Side-chain swaps in a minibinder against a PRORP repeat region

The target was the pentacotripeptide-repeat region of a PRORP domain-containing protein from Pentapetalae.

Target sequence: MLGDMSYARKLFDELHKPRAYLWNTLIKGYVKYEIPCQAVTLYRDMHGLGVRPDPFTFPFVVKACAEFWDVWVGAAVHAVVLKYGLEFIAMVRTELMMMYVKYGELSYAEKLFFSMEDRDLVSWNALISAYAQNGYAVNALRMFHEMRVGGINPDGVTIVSALSACSQLGCLETAEKIYEFGRREGRVEDDLQCAAMNIYSNSDKALSLQSTDLVGRWKQ

Starting binder sequence: MRRRRRRYSLRERIVNPMYYYDYDFENYLLEQADDSISEIELKLIFLLTGVDPSSPFYKRLLRKK

All structures, and the effects of every sequence change, were computed predictions rather than measurements.

The first mutant combined the binder swaps L10Y, L29A and E41P, which were predicted to hinder binding severely. L10 had rested against target G156, V157 and D191, whereas the bulkier tyrosine met only V160. A29 scarcely reached target Y21. P41 still touched target L15 and L22, but proline may have strained the binder's third helix.

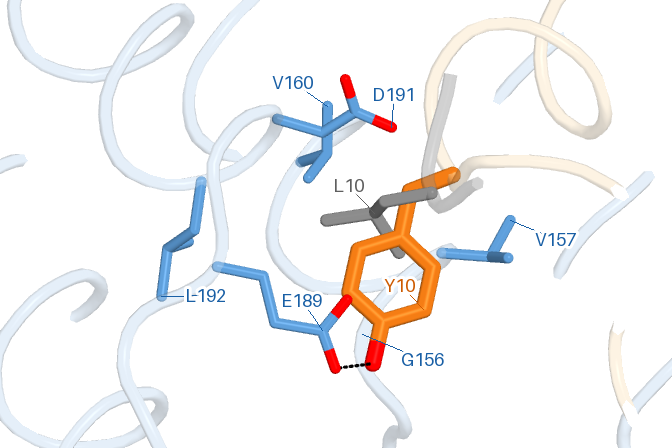
L10Y near target G156, V157, V160 and D191, with the old side chain gray, the new one orange and target residues blue. Only one of the repeated predictions is pictured each time, with dashes for its possible hydrogen bonds; the description keeps to bonds found in a majority of the models.

In the starting binder, L10I, M18L and K43E did not appreciably alter predicted binding. I10 kept leucine's partners and added target V160, L18 occupied methionine's place against target P59, F60 and E95, and E43 preserved the hydrogen bond to target Y7 despite the reversed charge.

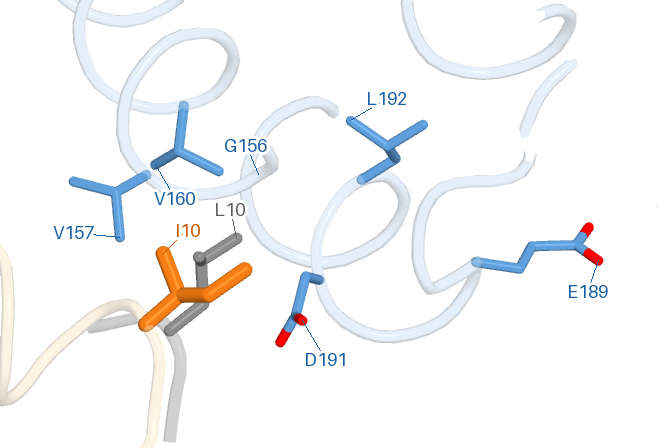
L10I beside target G156, V157, V160 and D191.

S9Y, L29W and L48Q rendered the binder far less potent in the model. L48 had nestled among target M5, A8, T25 and L26; glutamine lost A8 and L26, suggesting a poor match for this greasy patch. W29 left target Y21 for T25 and K28, while position 9 stayed off the interface.

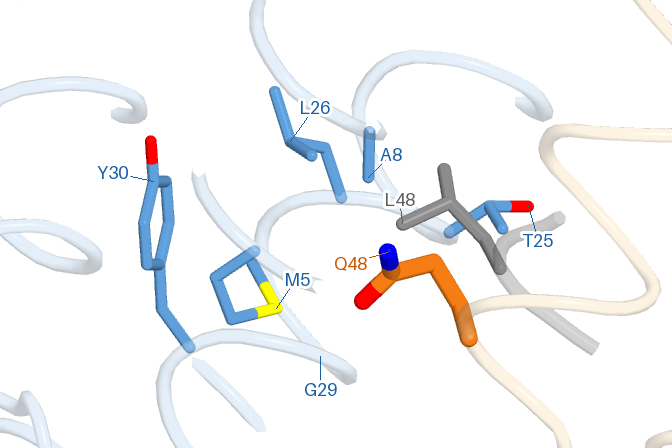
L48Q among target M5, A8, T25, L26 and G29.

For the mutant with N16S, Y28F and A33V, predicted affinity was lower. Removing the hydroxyl of binder Y28 removed its hydrogen bonds to target N24 and D54. Closer packing by S16 on target K63 and V33 on target Y21 apparently could not compensate.

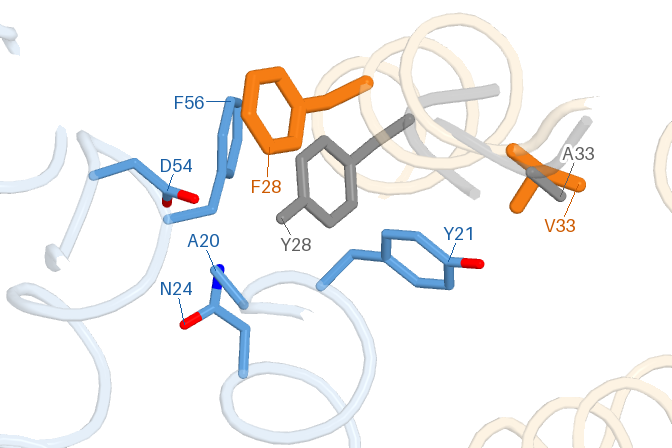
Y28F and A33V near target Y21, N24, D54 and F56.

L10M, D24L and I37L kept predicted affinity near the baseline, which was still the starting design. The binder shifted, with M10 moving to target D155, L24 meeting target F56 and M91, and L37 meeting target Y21. This added hydrophobic contact may have offset binder P17 leaving target M98 and A126.

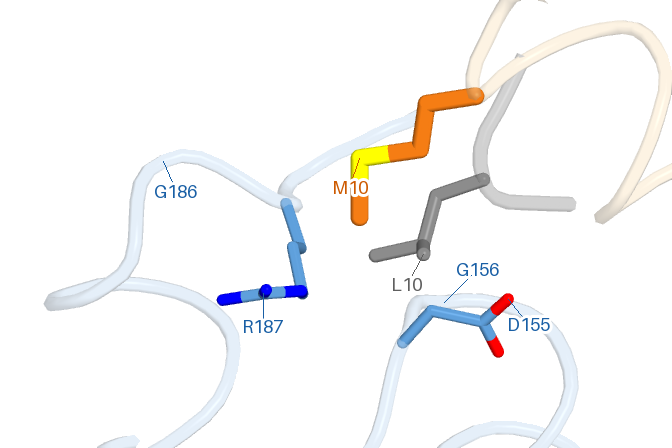
L10M near target D155 and G156, with the old binder laid onto the new pose.

Y20F, A33R, I40Y and L48I hindered modelled binding. F20 lost target V157 and R33 found no stable partner, but Y40 gained hydrogen bonds to target E14 and the L11 backbone, and I48 retained leucine's neighbors. The contacts offered no clear explanation.

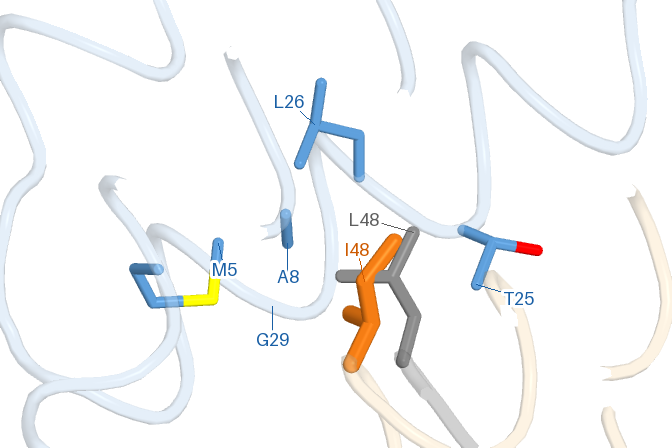
L48I among target M5, A8, T25 and L26.

In this binder, Y21R, L44I and L48E reduced predicted binding. Binder Y21 had lain against target A90, M91 and V122 and hydrogen-bonded to T94; arginine merely brushed that surface. I44 exchanged target A8 for nearby leucines. E48 formed a salt bridge with target K28 but abandoned M5, A8 and L26, probably a poor trade.

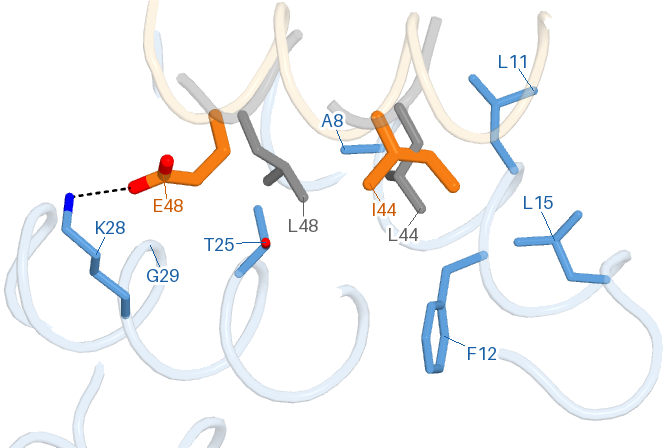
L48E and L44I near target A8, L11, F12, T25 and K28.

M18L, I37L and L47K left the binder about equally potent in the prediction. L18 kept methionine's contacts and added target K63, while L37 remained peripheral. K47 gave up target A8 but paired with the acidic D4, suggesting that this edge could accommodate a complementary charge.

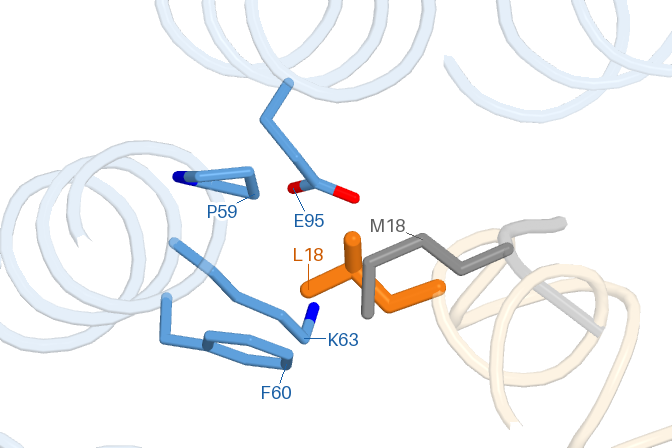
M18L beside target P59, F60, K63 and E95.

With R11Q, Y23M and Y28K, computed affinity was far lower. Binder Y23 had covered target F56, F60 and M91, none of which methionine held. K28 in the binder retained target F56 but lost tyrosine's other packing and its hydrogen bonds. Position 11 made no lasting contact, so the missing rings seemed the likelier cause.

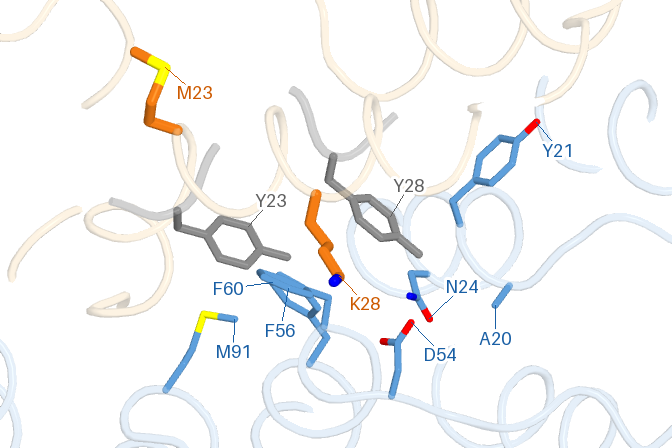
Y28K and Y23M near target N24, D54, F56, F60 and M91.

Against the same baseline, R13L, Y23H, Y28L and A33Y sharply lowered predicted affinity. H23 disengaged, and L28, unable to hydrogen-bond through its side chain, touched only target F56. L13 kept target V157 and Y33 reached target R19, so suspicion again fell on the replaced tyrosines.

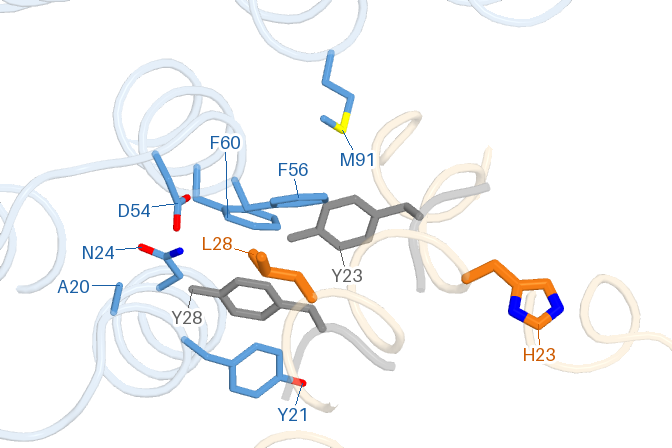
Y28L and Y23H near target N24, D54, F56, F60 and M91.

V15A, K43E and L62R helped predicted binding, and this mutant became the baseline. The swapped residues did not explain the gain: A15 lost a backbone hydrogen bond to target K63, E43 kept lysine's contacts with target Y7 and L11, and R62 had no steady partner. Elsewhere, binder M18 gained target M98 and binder D22 formed a salt bridge with target K28, although that bridge had also appeared in poorer mutants.

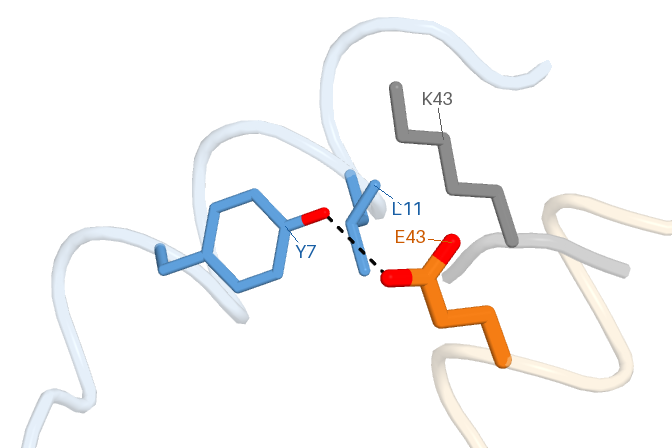
K43E beside target Y7 and L11.

In the new baseline, M18D, Y21F, F25H and E43L reduced modelled binding, and the pose shifted. D18 lost methionine's packing on target M91, T94, E95 and M98, perhaps repelled by E95. H25 made hydrogen bonds to target T25 and K28 but relinquished N24 and F60. F21 traded target V122 for E95, and L43 lost the hydrogen bond to target Y7.

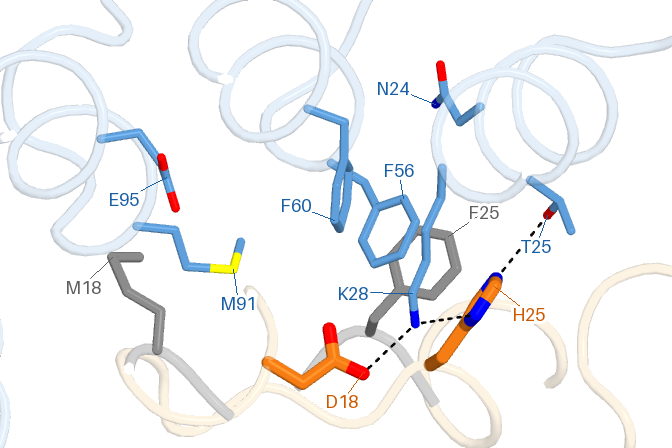
F25H and M18D near target T25, K28, F56, F60, M91 and E95.

L10I, Y20A and I45V were expected to leave the binder about as potent as the baseline. I10 gained target V160 and a backbone hydrogen bond to D191, while the shorter V45 drew away from target L22. A20 still touched target V122, suggesting that the ring at position 20 was dispensable.

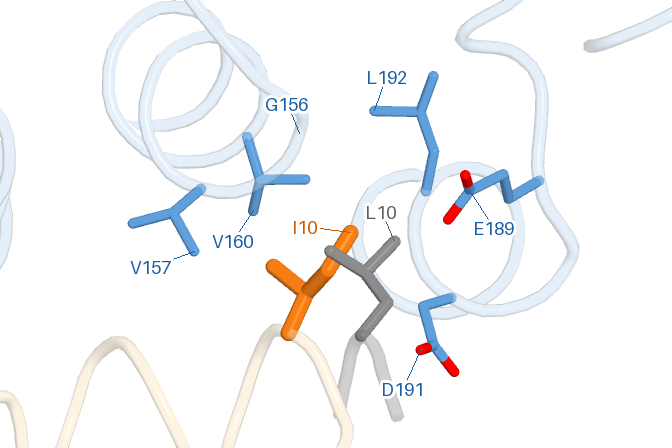
L10I beside target G156, V157, V160 and D191.

The mutant carrying R11N, Q32T and L48F had lower predicted affinity. N11 lost the salt bridge that arginine made with target D191 in this baseline, while T32 kept target Y21. F48 extended to target G29 and Y30, but binder M18 lost target M91, T94 and M98, so the larger ring may have disturbed the binder's seating.

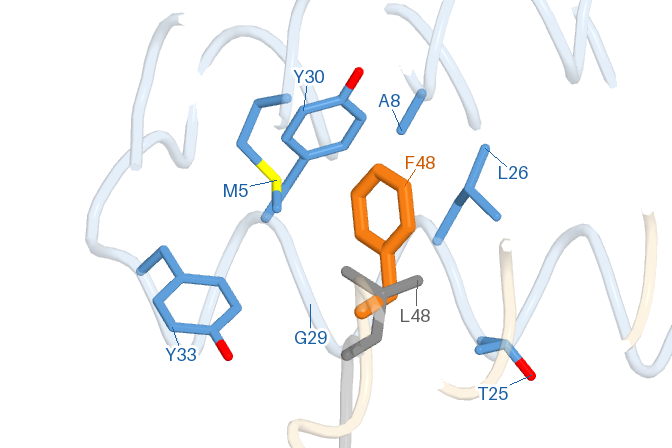
L48F among target M5, A8, L26, G29 and Y30.

Relative to the baseline, R5T, L10V, L29M and E41Y greatly lowered computed affinity. The contacts gave little reason why. T5 lay off the interface, V10 kept most of leucine's partners, M29 still met target Y21, and Y41 still met target L15 and L22.

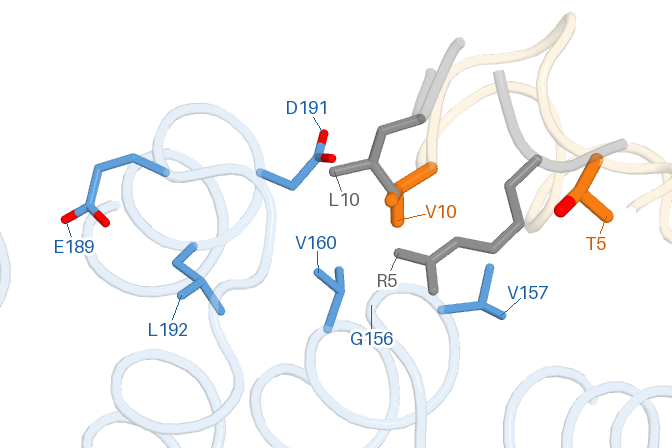
L10V and R5T, shown with target G156, V157, V160 and D191.

L10I, M18L, Y20A and D52S together helped predicted binding and were carried forward. I10 again added target V160 and the backbone hydrogen bond to D191. L18 left target T94 and M98 for P59, F60 and K63, keeping M91 and E95. A20 held target V122, and S52 made no stable contact. Better hydrophobic fit was plausible, but the first three swaps had each appeared in neutral mutants, so none could take the credit alone.

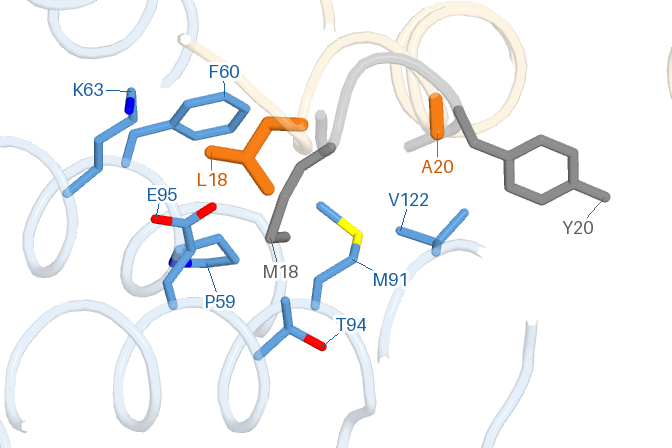
M18L and Y20A near target P59, F60, K63, M91, E95 and V122.

In this updated binder, R7E, Y19L and L29A strongly reduced predicted binding. Position 7 was out of contact and Y19 had only grazed target K32, whereas shortening L29 removed its packing on target Y21. That loss seemed the likeliest cause, though the earlier L29M mutant had fared badly even with the contact intact.

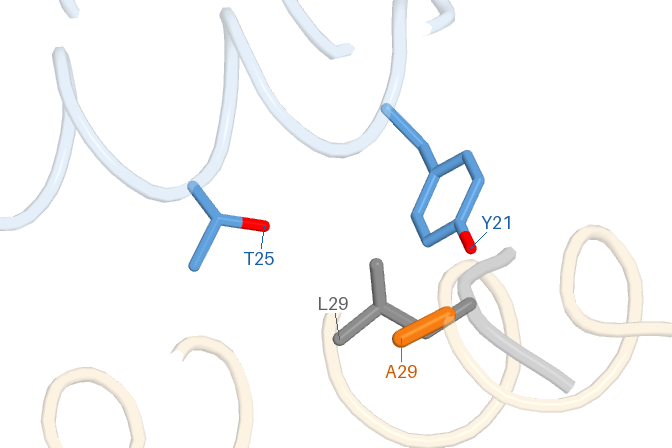
L29A beside target Y21 and T25.

R6K, Y23D and I45V left modelled potency about equal to the baseline and were not kept. Position 6 had no target partner, and V45 again loosened contact with target L22. Binder Y23 had already disengaged in this baseline, which probably explained why aspartate was tolerated.

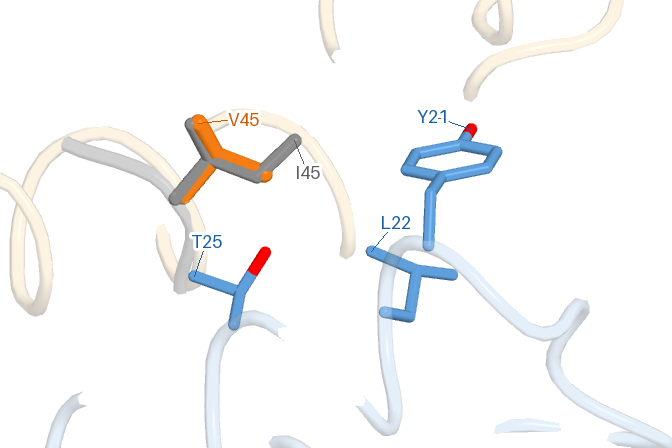
I45V beside target Y21, L22 and T25.

The best design overall carried V15A, K43E and L62R together with L10I, M18L, Y20A and D52S.

Final binder sequence: MRRRRRRYSIRERIANPLYAYDYDFENYLLEQADDSISEIELELIFLLTGVSPSSPFYKRLRRKK

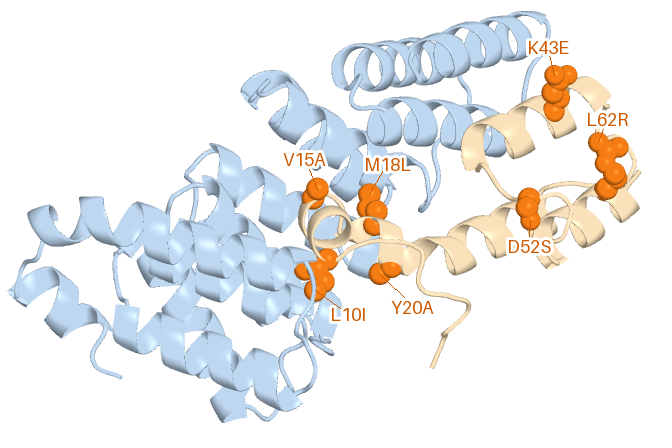
The final complex, with the target pale blue, the binder pale orange and side chains that differ from the start as orange spheres.

The predictions favored a largely hydrophobic binding face with a few well-placed polar groups. In the binder's second helix, that meant tyrosine at 28 to hydrogen-bond with target N24 and D54, leucine at 29 against target Y21, phenylalanine at 25 against target F56 and F60, and leucine or methionine at 18. In the third helix, they favored leucine at 44 and 48 on the patch around target A8, with glutamate or lysine at 43 bonding to target Y7. Isoleucine or leucine at binder position 10 suited the surface around target V157, and binder D22 and D34 complemented target K28 and R19.

Binder positions 20, 45 and 47 tolerated some change, as did 23 once out of contact. Every mutant that replaced binder Y28, L29, E41 or L48 had weaker predicted binding, even with conservative swaps. Although those swaps always came with others, the predictions favored leaving these residues alone and avoiding an acidic side chain at 18.